Substitutions in a minibinder against a Streptomyces cupin

The target is a cupin domain-containing protein from Streptomyces, possibly a single domain of it, and the starting design is a 63-residue minibinder. All structures and binding outcomes here are computed, with no experiment behind them.

Target sequence: MLLAGFLGVIAAVPSAPASPSGSTGVTSTVLAHGVSEKRLKLKAKGTADVIVRTITIDPGGSTGWHYHEGQLLIVVTAGTLTRTFEDCSVEITPAGSAFVEAAGVEHRHIGRNLGTEPVVLHATYVLPKGSPLAVDTEAPSCAGE

Starting design: QPPPDPNFDPAEYRELNRQMNALDRRAAERGGFTPEELALMRSLIDQAREVAALSGGRYAFAA

Backbone model:
Amino acid sequence: MLLAGFLGVIAAVPSAPASPSGSTGVTSTVLAHGVSEKRLKLKAKGTADVIVRTITIDPGGSTGWHYHEGQLLIVVTAGTLTRTFEDCSVEITPAGSAFVEAAGVEHRHIGRNLGTEPVVLHATYVLPKGSPLAVDTEAPSCAGE
Amino acid sequence: QPPPDPNFDPAEYRELNRQMNALDRRAAERGGFTPEELALMRSLIDQAREVAALSGGRYAFAA
Repeated sequence: MLLAGFLGVIAAVPSAPASPSGSTGVTSTVLAHGVSEKRLKLKAKGTADVIVRTITIDPGGSTGWHYHEGQLLIVVTAGTLTRTFEDCSVEITPAGSAFVEAAGVEHRHIGRNLGTEPVVLHATYVLPKGSPLAVDTEAPSCAGE
Repeated sequence: QPPPDPNFDPAEYRELNRQMNALDRRAAERGGFTPEELALMRSLIDQAREVAALSGGRYAFAA
């Protein structure tokens, strides 16, 4: 007698639904999660381009010196990001962190992956309409010549 | 802000950053740092941290 089977399908334990009450026909996925060390201030004046990107910086990779014409909200989801700023201050930011990058040439910076694993960023850009994603620059005077 | 430590040398901090920028430019030409350049850059960052710690907050260095 028996069995059976069948089948044998080991049902995967379902992922918990995001919304157990009141919601129907909705699926969702968290794309990135981070915690800020500092108060976040993010503003746009007038109409804006809002762009969400994932950015991967391989070990030994670098963004080069640049600035943005609007603010970015960034979540580091993997690796450790090392940034040097206009005044040559440095921030070393691990995965699980979130921060805002300020706009303008006086806030130019360079991002580096000095680790052995990829750095992954989930970046939300809030830019004046029609702006480029970044504007390349020279290094600041504190790092020049 | 507190005054810098008497041993703070802003010229040393500038030179460390100049060397980091020179490495960045070489890496850009090649598409990334070599293992030797990564090791040097990590050393420059560590030295910069030590010098910045003497600056009385003139240069922030947060990890």

The binder meets the target with two helices, the loop between them and a tail. On helix 1, Tyr13 and Asn17 lie against target Cys88, Arg14 and Arg18 reach the target's C-terminal loop, and Asp24 forms a salt bridge with target Arg112. Phe33 in the connecting loop and Leu38, Met41 and Arg42 on helix 2 cover target Gly60, Arg112 and Leu114. In the tail, Ala60 and Ala62 pair their backbone with the target strand carrying Val90 and Ile92. Each step starts from the best design so far, the incumbent.

Step 1 tries D24T, L38F and R49L; binding drops sharply, per the model. The variant has no reliable placement on the target. Threonine removes the charge that Asp24 offers target Arg112, and phenylalanine may crowd the spot where Leu38 meets target Gly60 and Leu114. Arg49 only grazes target Ile92, but none of the substitutions is isolated. The starting design remains the incumbent.

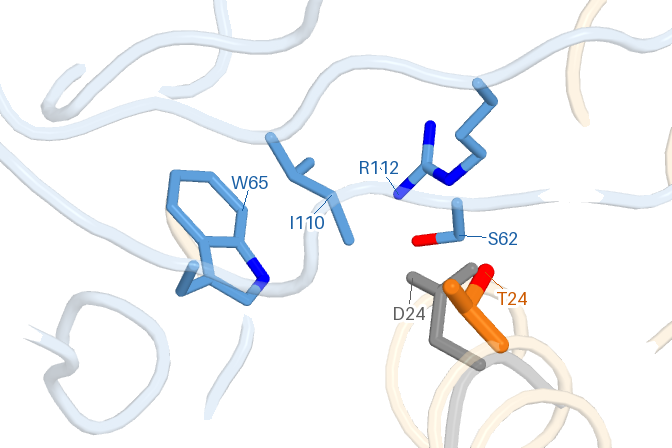
D24T, overlaid on the earlier pose, near target Ile110 and Arg112, with the old side chain gray, the new one orange and target residues blue. Only one of the repeated predictions is pictured each time, with dashes for its possible hydrogen bonds; the text counts only contacts that most of the models share.

In step 2 the binder is altered by Y13V and R49L, and its predicted grip is greatly loosened. The model cannot settle on a complex. Tyr13 both rests on target Cys88 and hydrogen-bonds to its backbone, while valine is much shorter and has no hydroxyl. That is a plausible cause, though R49L may contribute. Neither is kept.

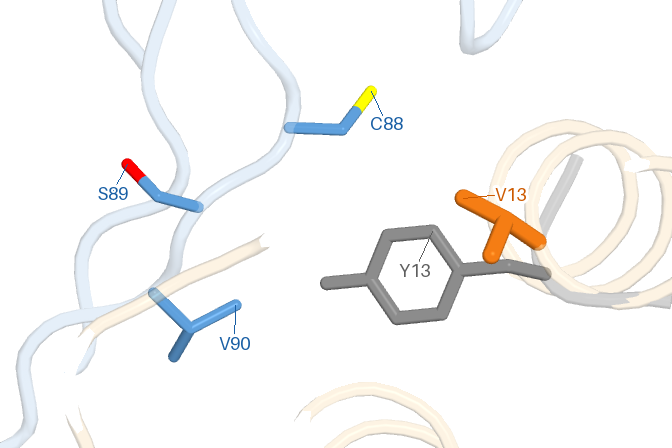
Y13V, overlaid on the earlier pose, near target Cys88, Ser89 and Val90.

Step 3, N17V with A62Y, likely makes a far looser binder than the incumbent. No trustworthy arrangement emerges. Asn17 sits between target Cys88 and Ala143, where valine, branched close to the backbone, may fit the helix poorly. Ala62 binds through its backbone, so its contacts do not say what a tyrosine would disturb. Both are dropped.

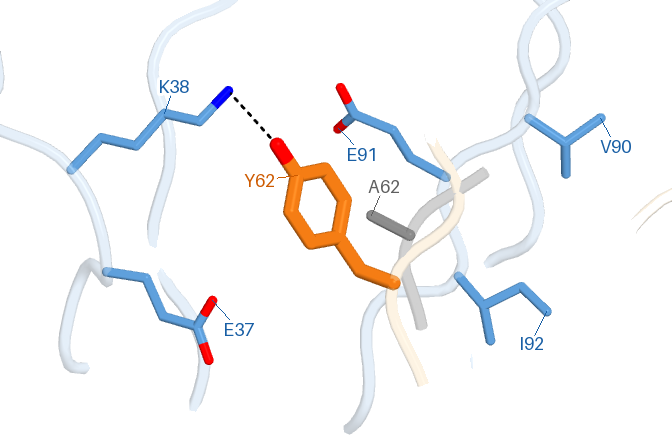
A62Y with target Lys38, Val90, Glu91 and Ile92.

In step 4, F33L and A63L appear to leave predicted binding about unchanged. Leu33 keeps the backbone hydrogen bond and packing with target Gly60 but loses the ring's contact with target Arg112. Leu63 settles onto target Ile92, which alanine only brushes, and binder Arg25 gains a salt bridge with target Glu145. Gains and losses may cancel. The incumbent stays.

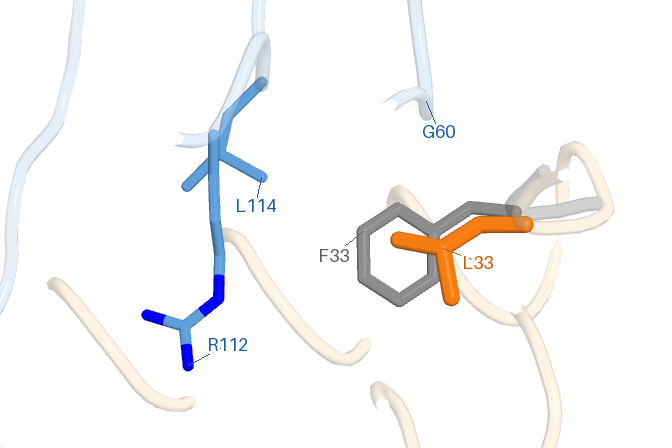
F33L with target Gly60, Arg112 and Leu114.

Step 5 tries D24E and F61Y; modelled binding falls steeply. Both are conservative: glutamate lengthens the acid facing target Arg112, and tyrosine adds a hydroxyl to the ring on target Val90. Yet the binding mode becomes uncertain, which the old contacts do not explain. The pair is discarded.

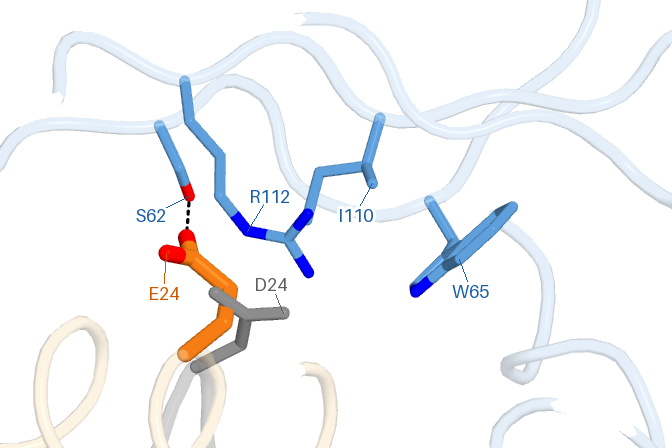
D24E with target Trp65, Ile110 and Arg112.

Step 6 alters the binder by D24E, F61R and A62R, and its computed grip is much weakened. No dependable complex is found. Besides lengthening Asp24, this puts adjacent positive charges in the tail and takes the aromatic ring off target Val90, a greasy surface that probably suits arginine poorly. Nothing carries forward.

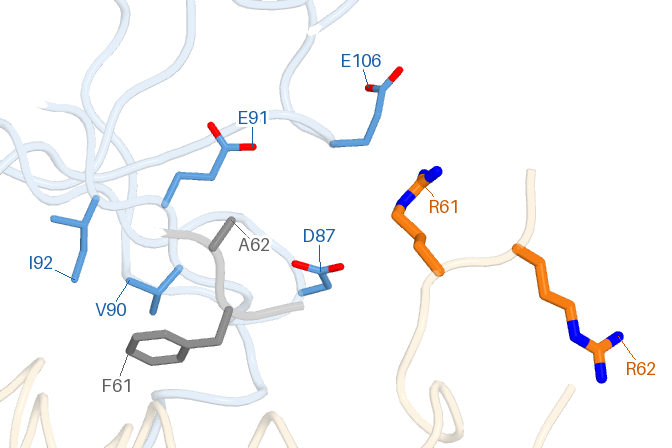
F61R and A62R, overlaid on the earlier pose, near target Asp87, Val90, Glu91 and Ile92.

Step 7, R18I with A60S, likely gives a tighter binder. Arg18 touches only target Glu145, without a salt bridge, whereas Ile18 lies along target Ala143, Gly144 and Glu145. A compact hydrophobic side chain may cover this stretch of small residues better than a long charged one. Ser60 preserves the pairing with target Val90 and adds a backbone hydrogen bond to target Ser89. Either could account for the gain, and both enter the incumbent.

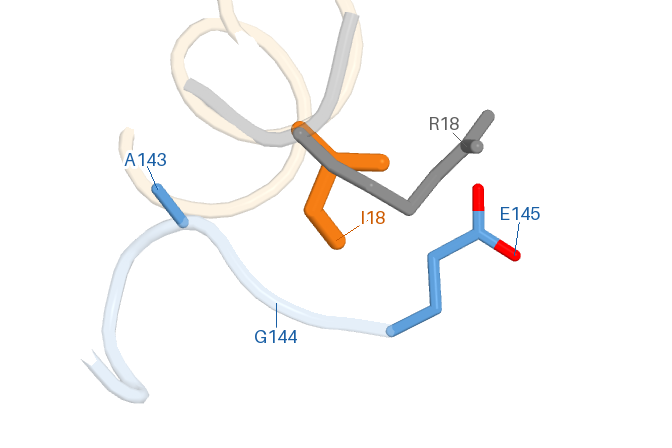
R18I with target Ala143, Gly144 and Glu145.

In step 8, I18K and L38N appear to impair predicted binding severely. Lys18 makes only glancing contact with target Ala143 and Gly144, giving up the isoleucine's packing. Asn38 hydrogen-bonds to the backbone of target Leu114 and Gly115 but leaves target Gly60, and binder Phe61 loses its contact with target Ile92. The new polar bonds seem not to repay the lost packing, and the incumbent stands.

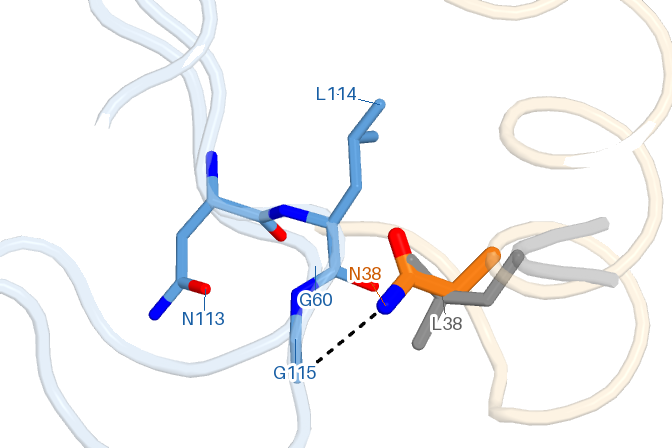
L38N with target Gly60, Leu114 and Gly115.

Step 9 tries R49M and S60Q; binding declines heavily, per the model. The binder has no well-defined position. Glutamine puts a longer, flexible side chain where Ser60 bonds to target Ser89 and Val90, and methionine removes a charge at the rim near target Ile92. The contacts do not identify the cause, and neither is retained.

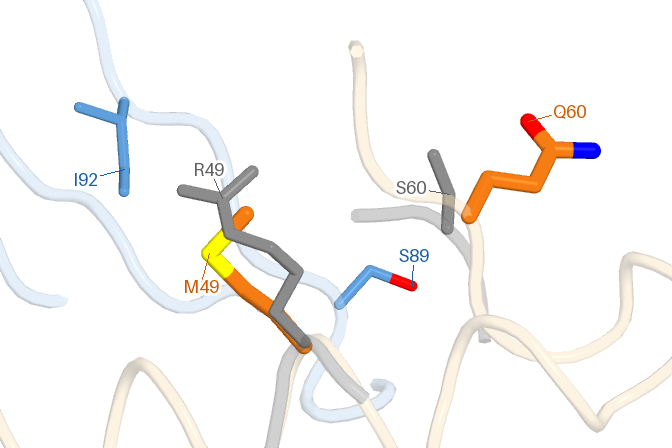
S60Q and R49M, overlaid on the earlier pose, near target Ser89 and Ile92.

In step 10 the binder takes Y13L and I18V, and its expected grip is greatly loosened. The model offers no convincing placement. Leucine cannot make the hydrogen bond from Tyr13 to target Cys88, and valine offers less surface than Ile18 to the target's C-terminal loop. Trimming both may undermine the seating of helix 1. The incumbent is unchanged.

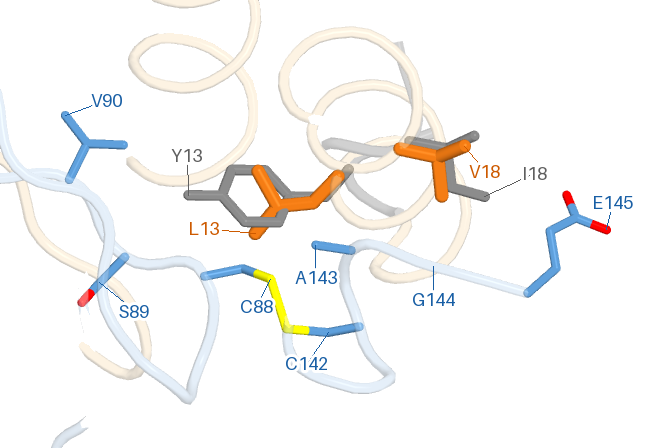
I18V and Y13L with target Cys88, Ala143, Gly144 and Glu145.

Step 11, combining I45R, S60Y and A62P, likely produces a much looser binder. How it would sit is unresolved. Proline lacks the amide hydrogen used in strand pairing, so it probably disrupts the bonding of Ala62 to target Val90 and Ile92. Arg45 also brings a charge toward the largely hydrophobic patch that Ile45 skims, and Tyr60 adds bulk beside the strand. All are set aside.

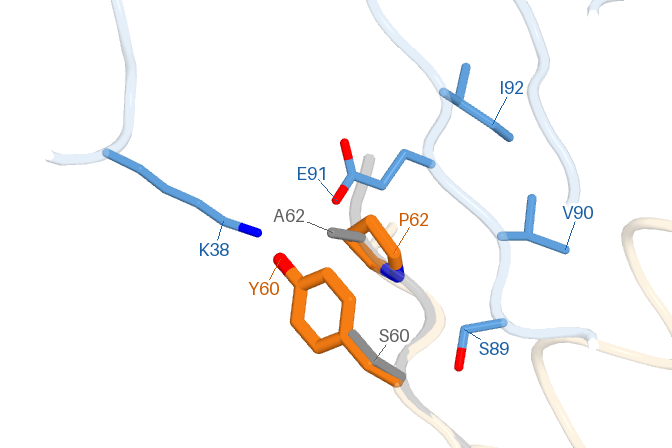
A62P and S60Y, overlaid on the earlier pose, near target Ser89, Val90 and Ile92.

In step 12, N17M and I45F appear to improve predicted binding. Met17 keeps the contacts with target Cys88 and Ala143, now with a nonpolar side chain that favors helices. Ile45 hardly reaches the target, but Phe45 presses onto target Thr82, Val90 and Leu114, suggesting that the ring fills a gap. Binder Arg42 gains a hydrogen bond to the backbone of target Gly115. Meanwhile Asp24 loses its packing but keeps its salt bridge, and Phe33 loses its backbone bond to target Gly60. The pair joins the incumbent.

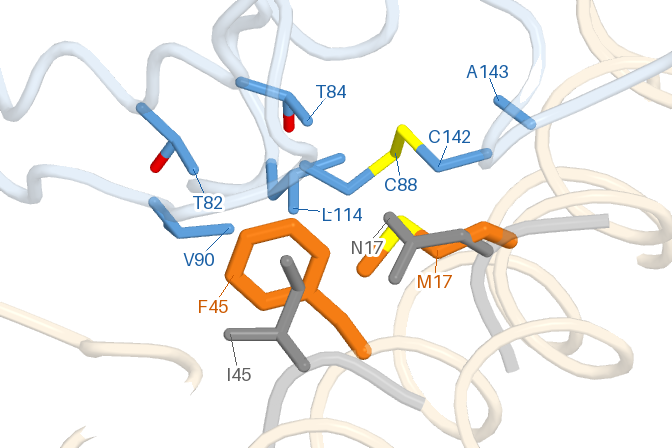
N17M and I45F with target Thr82, Cys88, Val90, Leu114 and Ala143.

Step 13 tries Y13I, D24F and M41W; computed binding drops a long way. No credible complex results. The variant gives up both the tyrosine's bond to target Cys88 and the salt bridge to target Arg112. Tryptophan may also be too large where Met41 lightly meets target Arg112 and Leu114. None is adopted.

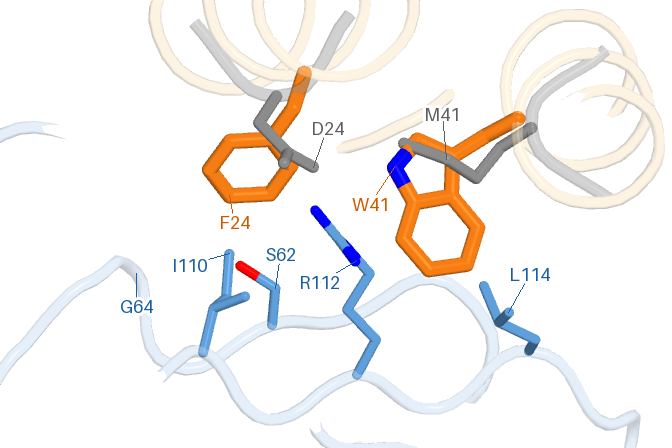
D24F and M41W, overlaid on the earlier pose, near target Ile110, Arg112 and Leu114.

Step 14 alters the binder by R14I, D24E and A62K, and its modelled grip is loosened. Ile14 touches target Cys142 but forfeits the arginine's hydrogen bonds to the backbone of target Ser141 and Gly144, along with a salt bridge to target Glu145. Lys62 keeps the strand pairing but sits near the like charge of target Lys38. Glu24 retains the salt bridge to target Arg112, so glutamate can fit here. Binder Phe45 gains contact with target Ile92, while Arg42 loses its packing on target Leu114. The incumbent holds.

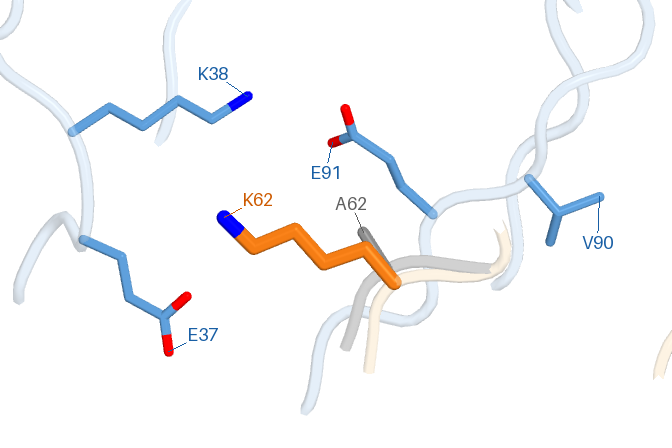
A62K with target Glu37, Lys38, Val90 and Glu91.

Step 15, R14S with M41T, likely makes a looser binder. Ser14 hydrogen-bonds to the backbone of target Cys142 but lacks the reach and charge for the arginine's partners. Thr41 is only marginally in contact with target Leu114. Binder Asn21 trades its bond to target Ala143 for one to target Trp65, and Ser60 loses its bond to target Ser89. Losing Arg14 is a reasonable suspect, though not an isolated one. Both are left behind.

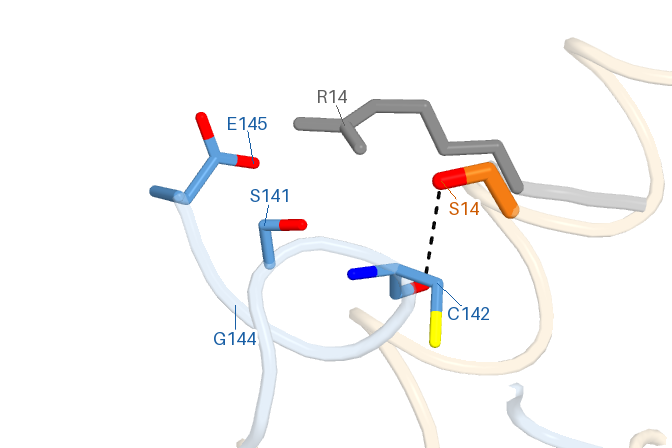
R14S with target Ser141, Cys142, Gly144 and Glu145.

In step 16, N21R and R42I appear to weaken predicted binding greatly. The model finds no position it can trust. Asn21 hydrogen-bonds to the backbone of target Ala143, in a space that may be too tight for arginine. The side chain of isoleucine cannot supply the bonds that Arg42 makes to target Leu114 and Gly115. Neither is carried on.

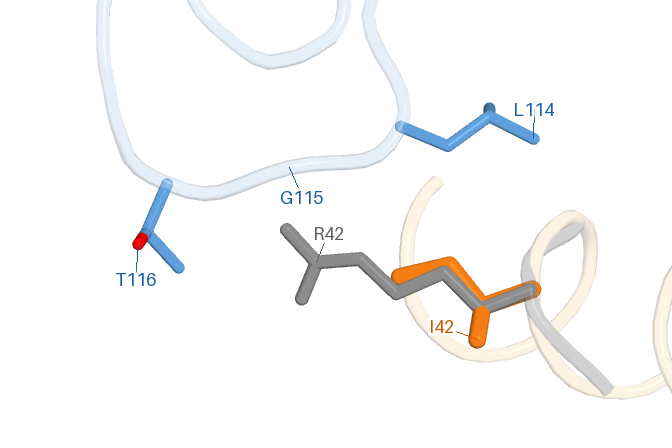
R42I, overlaid on the earlier pose, near target Leu114, Gly115 and Thr116.

Step 17 tries R14S, Y59F and A62R; binding drops, per the model. Ser14 again bonds only to target Cys142. Arg62 keeps the strand pairing and forms a salt bridge with target Glu37, but also approaches target Lys38, which may offset the benefit. Binder position 59 stays peripheral, near target Asp87, and Ser60 loses its bond to target Ser89. The incumbent is retained.

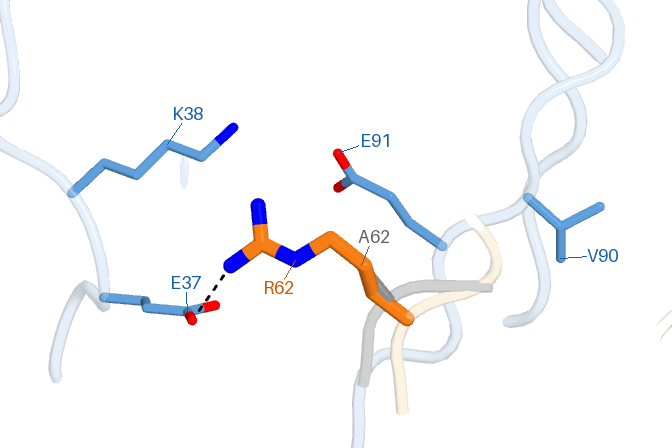
A62R with target Glu37, Lys38, Val90 and Glu91.

In step 18 the binder is altered by N21S, S60H and F61Y, and its predicted grip is tightened. Ser21 keeps the hydrogen bond to target Ala143 with less bulk. His60 maintains the pairing with target Val90 but drops the bond to target Ser89, which therefore seems dispensable. Tyr61 extends the ring's packing from target Val90 to Ile92, a possible source of the gain. F61Y was also part of the setback in step 5, so its effect may depend on context. All three enter the incumbent.

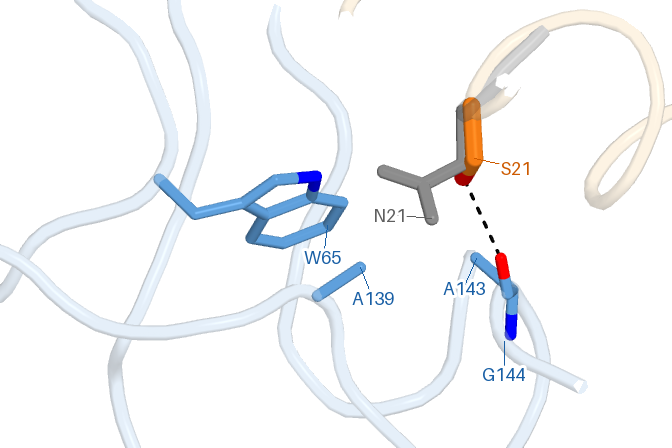
N21S with target Trp65, Ala139, Ala143 and Gly144.

Step 19, with F45L, Y61I and A62L, likely yields a looser binder. Phe45 by now spans target Thr82, Val90, Arg112 and Leu114, whereas Leu45 reaches only Val90. Ile61 likewise keeps target Val90 but loses Ile92, while Leu62 preserves the strand pairing. Binder Arg42 loses its packing on target Leu114 and its bond to Gly115, despite small gains at Ile18, Met41 and His60. The aliphatic side chains seem to cover this face less well than the rings, and the variant is not kept.

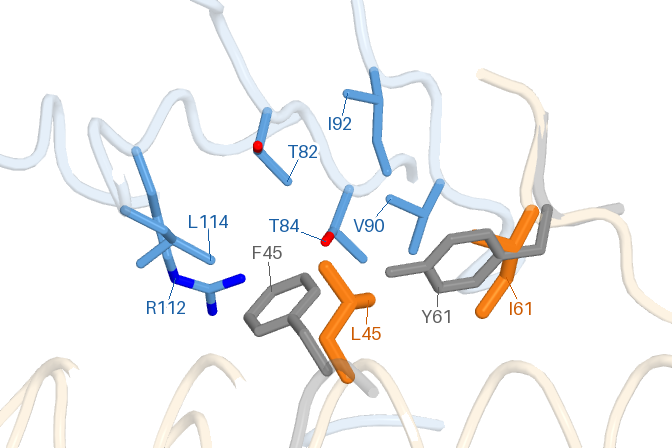
F45L and Y61I with target Thr82, Val90, Ile92, Arg112 and Leu114.

The best design overall comes from step 18 and carries N17M, R18I, N21S, I45F, A60H and F61Y. It is predicted to bind far better than the start, with a confidently modelled interface.

Final design: QPPPDPNFDPAEYRELMIQMSALDRRAAERGGFTPEELALMRSLFDQAREVAALSGGRYHYAA

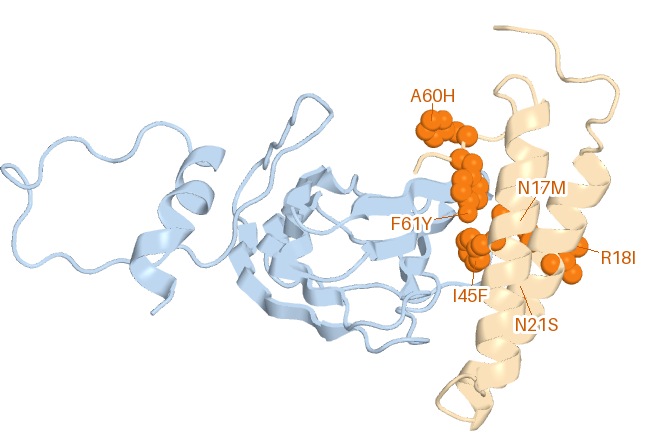
The final complex, with the target pale blue, the binder pale orange and the side chains that differ from the start as orange spheres.

Because substitutions always come in groups, the preferences of this target are inferences. The predictions favor broad aromatic cover around target Val90, from binder Phe45 and Tyr61, and a tail whose backbone at positions 60 and 62 pairs with that strand. Nonpolar Met17 and Ile18 suit target Cys88 and the C-terminal loop, while Phe33 and Leu38 cover target Gly60, with leucine apparently tolerated at 33.

They also favor polar side chains that reach exposed target backbone: Tyr13 to Cys88, Arg14 to Ser141 and Gly144, a small Ser21 to Ala143, and Arg42 to Leu114 and Gly115. An acid at binder position 24, preferably aspartate, complements target Arg112. The predictions argue against aliphatic replacements for Tyr13, Arg14 or Arg42, smaller side chains in place of the rings at 45 and 61, lysine at 18, and proline or a positive charge at 62.